User: The target is a putative sensory transduction regulator from Micrococcales: MTRPGAGWVTRVRRAARGRGAGRAEPPERPTPLTTERVAAELARRGYHFRTSPGQITGTWDGHRVWFRLLGDENEILQVRGRWGDDLPAERRTVLLRAVNDWNRDRRWPRAHVEESDDRLTVWAEVSVDYEQGATSLQLEQTVTCGLASSIAFFESVDGLVALG

The starting design is an 81-residue minibinder: MESLREQALKVIREMIKKFKESNGSSEDSDEEKERLYEEARKELDKVFKENGYDLDPSGSNKPPLLFDKLMFVFYQLLFFF

Backbone model:
Amino acid sequence: MTRPGAGWVTRVRRAARGRGAGRAEPPERPTPLTTERVAAELARRGYHFRTSPGQITGTWDGHRVWFRLLGDENEILQVRGRWGDDLPAERRTVLLRAVNDWNRDRRWPRAHVEESDDRLTVWAEVSVDYEQGATSLQLEQTVTCGLASSIAFFESVDGLVALG
Amino acid sequence: MESLREQALKVIREMIKKFKESNGSSEDSDEEKERLYEEARKELDKVFKENGYDLDPSGSNKPPLLFDKLMFVFYQLLFFF
């Protein structure tokens, strides 16, 4: 379940590739997202991951990341990350401030803190709606943006946690 | 000797220069921005291949995210500047 879900989807409404590139080769047509397409891109990059229906998971820099297909037509590609381990509740004020500052100042990822049983979990999310499908380039870009932006946010959290 | 990081940064700096020289103040051509992104990706792929970066059979995702981070910086320049 995506806790912050409804307002966090980046919409892509442009055609995946414009016509008129002036080349003999036609532009790639968008095609539906599949778990196999996402796995192929991660494998091309040499990443280690596990696949299950509708999602892929792996660990980058000690942080768990999920790639999920959402929506009734699997039209949404979500990259969701979890910072390392949970944190003690005494970190709440510092983490909430950092998350709020990040979300105000940066487009990606959308970050939030989840609290349960006096433990805090720090989440990052990039979700893109490909209502007409995605080209290979669009899929590559979403994977890149999801991983790079989430890890950048988590590096800022690393710095805050190291101070305490 | 140039490190992998120095070679990769050089690619991205040259691609930023190409963007600015191609009337980069015009943000209206998504086709041109995607073309520049593909070119940068191809050039960066060459650098990584030349430095012997292949799949790591140990299965660790600890290889540097340098490729992803640099491509993300360039992506942001192309599509959000």

How does it sit?

Expert: All structures and outcomes here are computed predictions, not measurements. On binder helix 2, Y37 lies against target L137 and Q141, and R41 pairs with target E140. On helix 3, L65 meets target Y47, W60 and I151, while F72 and Y75 rest against target W108 and C145. Binder D68 and K69 form salt bridges with target R45 and E155, respectively.

User: Does the first step, Y37->E, enhance binding?

Expert: No, it greatly reduces predicted binding, and the binder cannot be placed reliably. A short, charged side chain probably cannot replace the ring lying against target L137 and Q141.

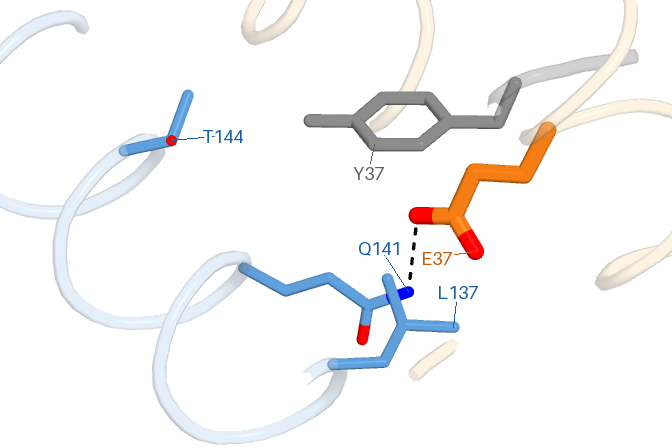
Y37->E near target L137, Q141 and T144, with the old side chain gray, the new one orange and target residues blue. Here and below, any dashes link polar atoms that lie close in one sampled model; a bond that most other predictions lack is treated as absent in the text.

User: Is Y37->L harmful or helpful?

Expert: Harmful, according to the prediction, with no dependable pose. Leucine is hydrophobic, so target L137 and Q141 seem to need more than a greasy neighbor.

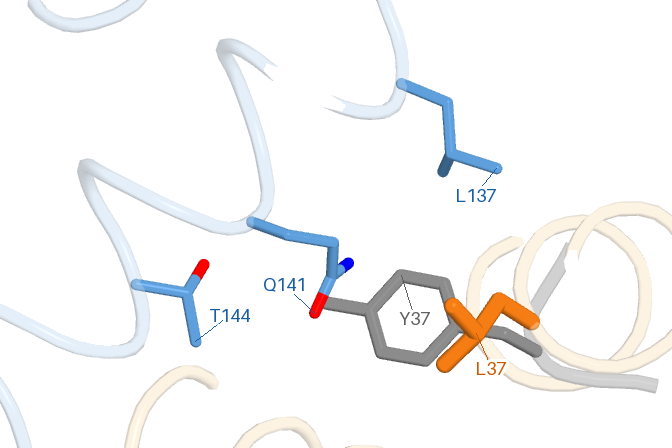
Y37->L near target L137, Q141 and T144.

User: Does Y75->M render the binder less effective?

Expert: No, it is predicted to be more effective, and becomes the running best. This helix 3 position keeps target Q141 but trades W108 and C145 for W8, which binder F80 now also touches. Flexible methionine may fit here more easily than a rigid ring.

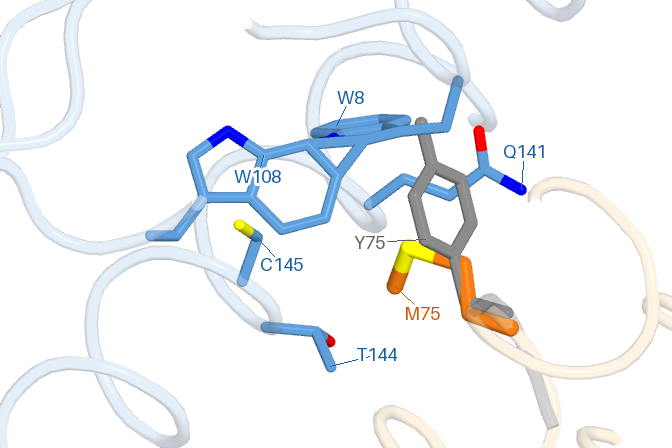
Y75->M among target W8, W108, Q141 and C145.

User: Does K33->D with N61->V weaken or strengthen the association?

Expert: It sharply weakens the modelled association, leaving the pose uncertain. Helix 2's K33 sits near the like charge of target R11, so aspartate looks reasonable. But loop residue N61 hydrogen-bonds to the backbone of target H48 and T59, which valine's side chain cannot do. Neither substitution can be blamed alone.

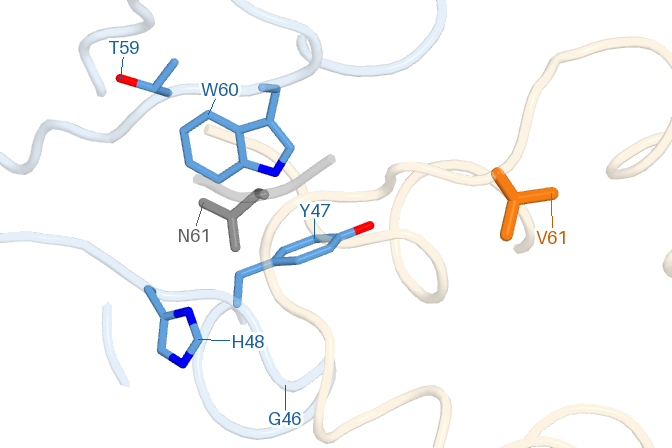
N61->V laid onto the earlier pose, near target Y47, H48, T59 and W60.

User: Might L36->A be expected to bind more poorly?

Expert: No, it should bind better, and joins Y75->M in the running best. Neither side chain at this helix 2 position holds a target contact, but the binder moves. Its Y37 gains a hydrogen bond to target T144, K62 meets target G46, and K69 pairs with target D61. Binder D45 loses target R44, and N61 loses target Y47 and H48. The benefit appears indirect.

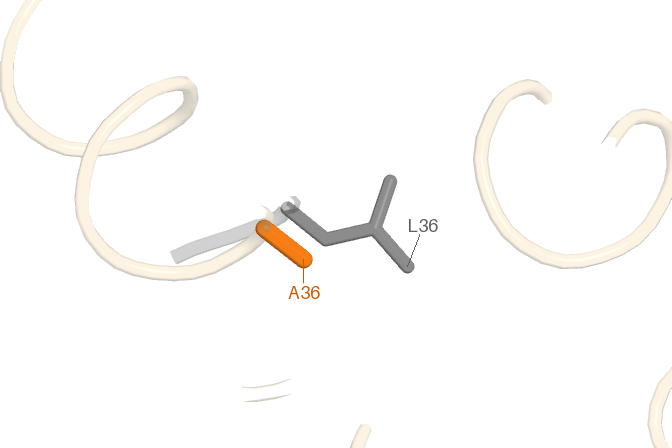
L36->A, with the old binder laid onto the new pose.

User: Does N23->L with S26->E enhance binding?

Expert: No, predicted binding falls steeply. These positions, in helix 1 and the following loop, have no lasting target contact before or after. The binder shifts and its Y37 loses target E140 and T144, which may explain the drop.

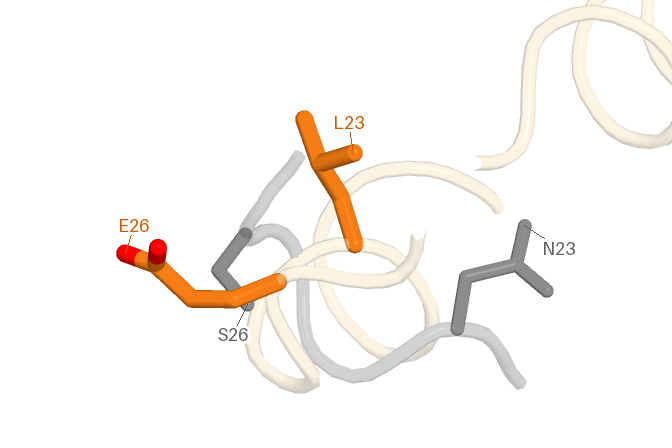
N23->L and S26->E, with the old binder laid onto the new pose.

User: Is D28->W harmful or helpful?

Expert: Very harmful, as modelled. Neither loop residue steadily touches the target. The pose changes and binder F79 gains target W8, but the contacts do not explain the loss.

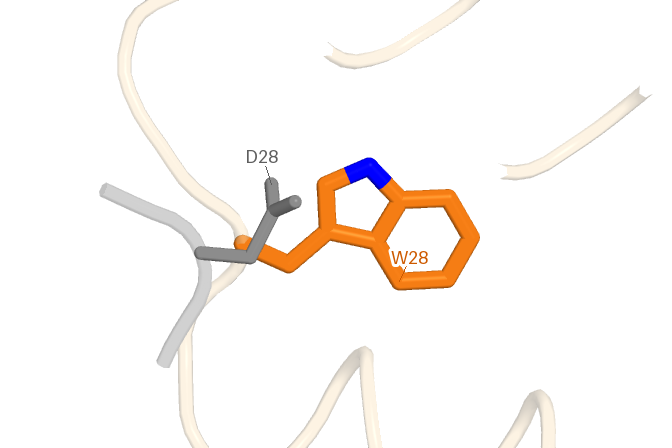
D28->W, with the old binder laid onto the new pose.

User: Does Y37->L render the current running best less effective?

Expert: Yes, far less effective in the prediction. Tyrosine touches target L137, E140 and Q141 and hydrogen-bonds to T144, whereas leucine, in a shifted pose, keeps only Q141. Both ring and hydroxyl probably matter.

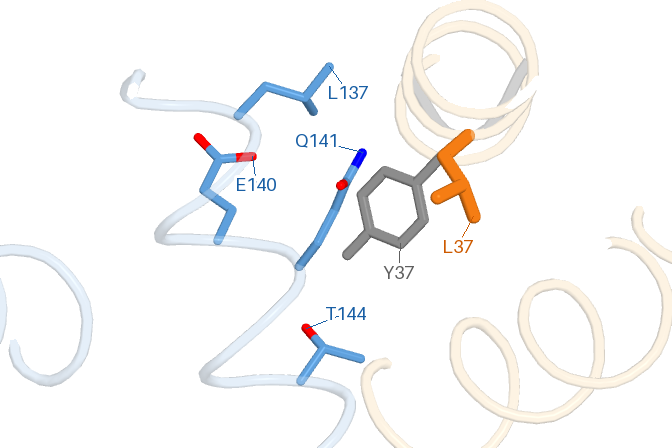
Y37->L near target L137, E140, Q141 and T144.

User: Does S29->A with K62->L weaken or strengthen the association?

Expert: These loop substitutions are predicted to weaken it greatly. Position 29 holds no target contact either way. K62 touches target G46 and hydrogen-bonds to the backbone of target R44, while leucine only grazes target D61. Binder P64 and L65 gain backbone hydrogen bonds to target Y47, but Y37 loses its bond to target T144. The two substitutions' effects cannot be separated.

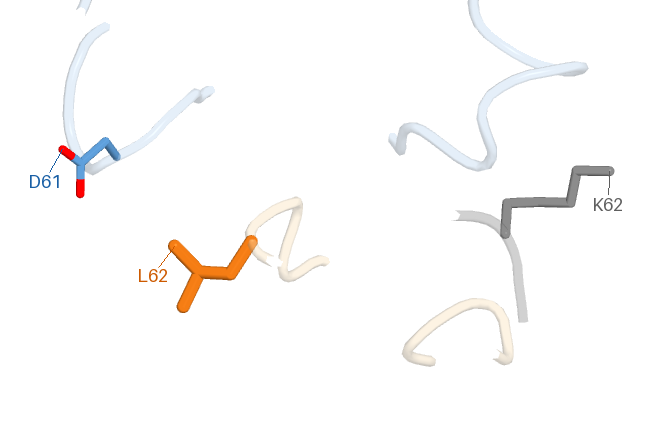
K62->L near target D61, with the old binder laid onto the new pose.

User: Might S29->P be expected to bind more poorly?

Expert: No, predicted binding is similar, and the running best keeps serine. Neither residue engages the target steadily, and the loop seems to tolerate proline's stiffness.

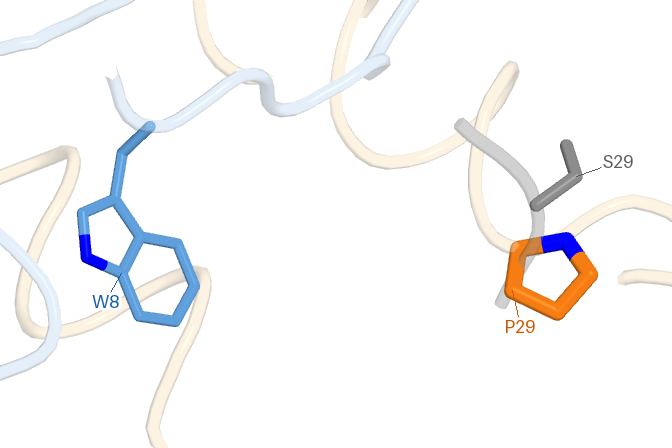
S29->P near target W8.

User: Does E32->L enhance binding?

Expert: No, it strongly reduces computed binding. This helix 2 position has no stable target contact with either residue, yet the binder moves. Its Y37 loses target E140 and T144, and its K69 loses target D61. A regained salt bridge from binder D45 to target R44 apparently cannot compensate.

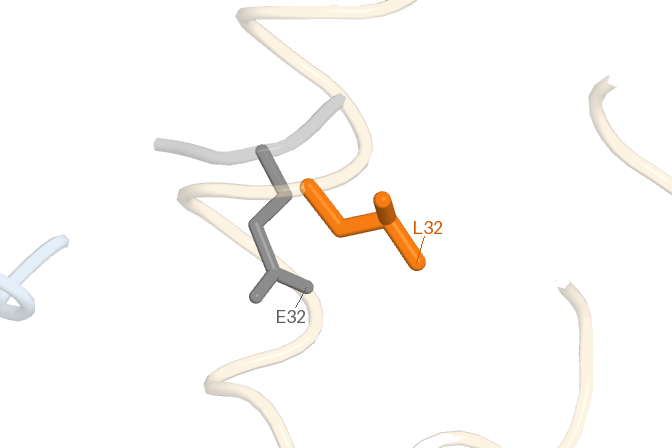
E32->L, with the old binder laid onto the new pose.

User: Is Q76->K harmful or helpful?

Expert: Very harmful, the prediction suggests. On helix 3, Q76 brushes target R106, while lysine finds no steady partner, perhaps because the positive charges repel. In the altered pose, binder Y37 loses target E140 and T144, and E38 loses target L137.

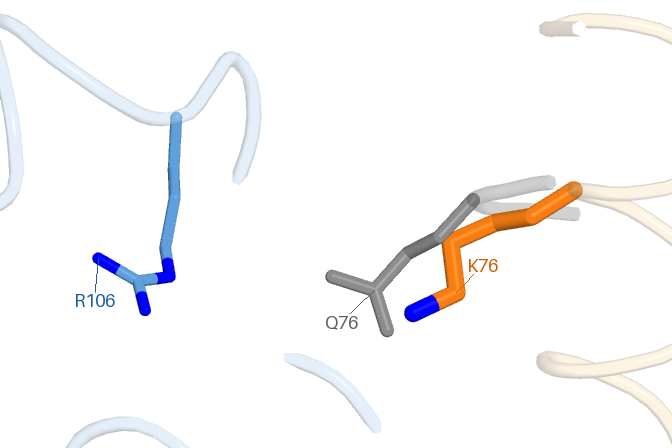
Q76->K near target R106.

User: Does E32->R with Y37->L render the binder less effective?

Expert: Yes, it is expected to be much less effective, and no reliable pose emerges. E32 has no steady contact to lose, whereas Y37 engages target L137, E140, Q141 and T144. Y37->L is already damaging alone, so arginine's part is unclear, but it provides no rescue.

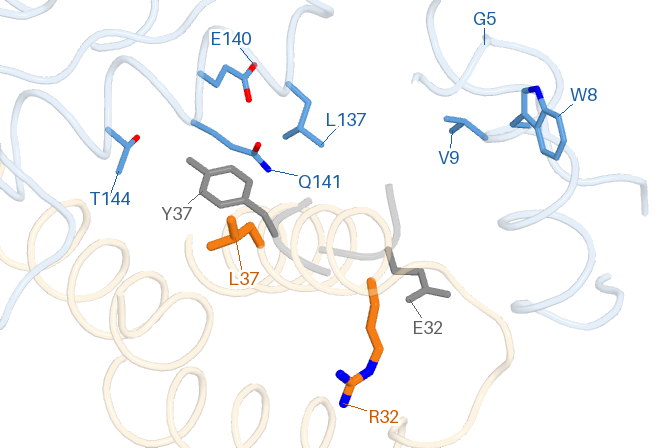
E32->R and Y37->L, with target W8, L137, E140, Q141 and T144.

User: Does A40->V weaken or strengthen the association?

Expert: It weakens the predicted association. Neither residue keeps a target contact, though the binder shifts and its R41 settles against target E140. The contacts give no clear cause; branched valine may suit helix 2 less well than alanine.

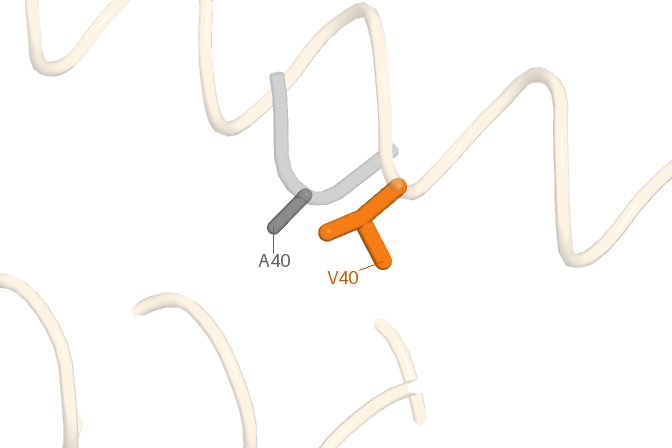
A40->V on the binder.

User: Might E27->L be expected to bind more poorly?

Expert: Yes, much poorer binding is expected. The pose changes, but this loop position has no consistent target contact before or after, leaving the result unexplained.

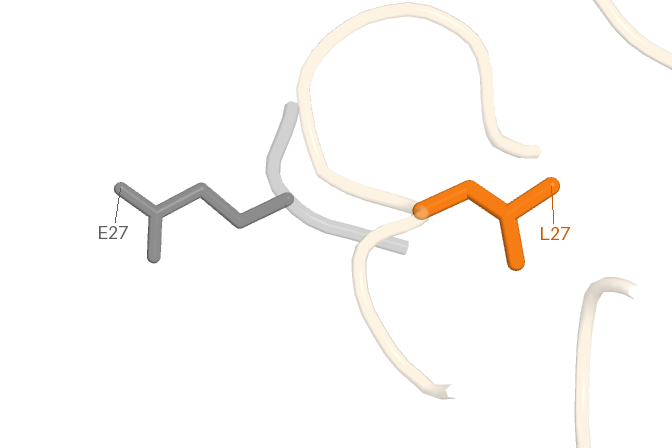
E27->L, with the old binder laid onto the new pose.

User: Does R35->L with L65->F enhance binding?

Expert: Yes, it enhances predicted binding, and both substitutions enter the running best. L65 touches target W60 and I151; in an adjusted pose, phenylalanine keeps both and adds target D61 and L147. On helix 2, R35 has no steady partner and leucine only skims target R23. The larger ring plausibly fills a mostly hydrophobic patch better, though this step does not isolate it.

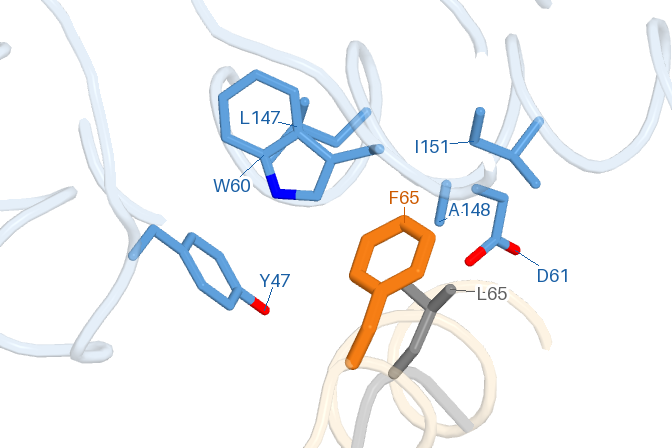
L65->F among target W60, D61, L147 and I151.

User: Is F65->T harmful or helpful?

Expert: Severely harmful in the prediction, with no trustworthy pose. Small, polar threonine probably cannot cover target W60, L147 and I151 as phenylalanine does.

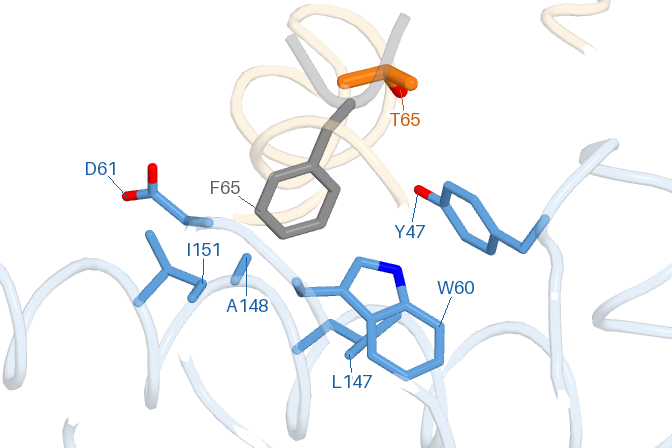
F65->T among target W60, D61, L147 and I151.

User: Does P64->Q render the binder less effective?

Expert: Yes, less effective as modelled. Unlike the loop proline, glutamine rests against target R45 and Y47. However, binder K62 loses target R45 and G46, and D68 loses its packing against target Y47, so glutamine may be displacing useful neighbors.

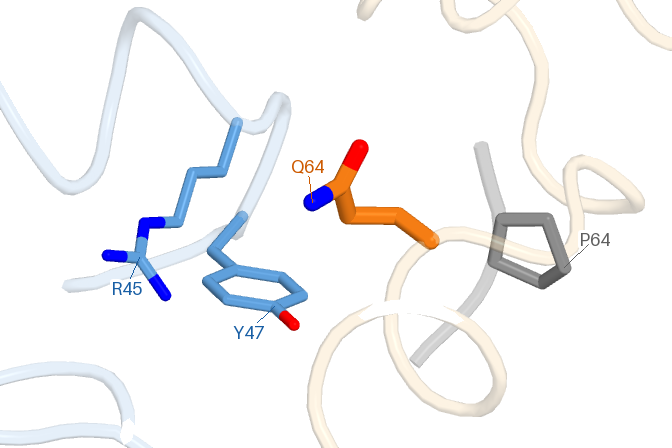
P64->Q near target R45 and Y47.

User: Which design is best overall?

Expert: The one carrying R35->L, L36->A, L65->F and Y75->M, predicted to bind far better than the start, with a confidently modelled interface: MESLREQALKVIREMIKKFKESNGSSEDSDEEKELAYEEARKELDKVFKENGYDLDPSGSNKPPFLFDKLMFVFMQLLFFF

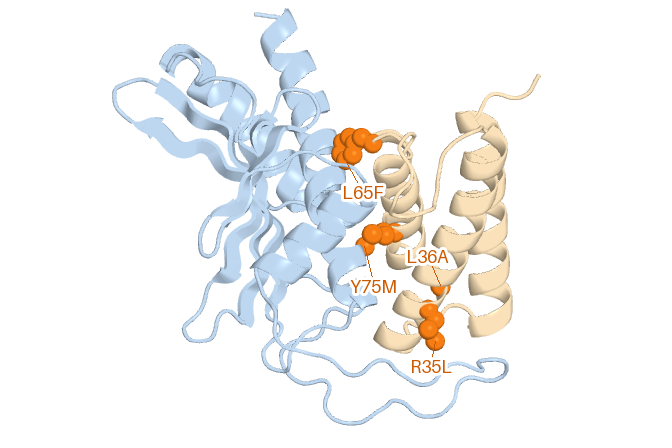
The final complex, with the target pale blue, the binder pale orange and side chains that differ from the start as orange spheres.

User: What does this target want from a binder?

Expert: The predictions favor two aromatic anchors: tyrosine at binder position 37, lying along target L137, E140 and Q141 and bonding to T144, and a large hydrophobic residue such as phenylalanine at 65, against target W60, L147 and I151. They also prefer methionine to tyrosine at 75, which ends up against target C145, and alanine to leucine at 36.

Other modelled contacts go untested by substitution. Binder F72 and F79 lie against target W108, and salt bridges join binder R41 to target E140, D68 to target R45, and K69 to target D61 and E155.

In the binder, the predictions argue against leucine or glutamate at 37, threonine at 65, lysine at 76 and glutamine at 64. They also disfavor leucine at 27 or 32, tryptophan at 28 and valine at 40, all of which move the binder without steadily touching the target.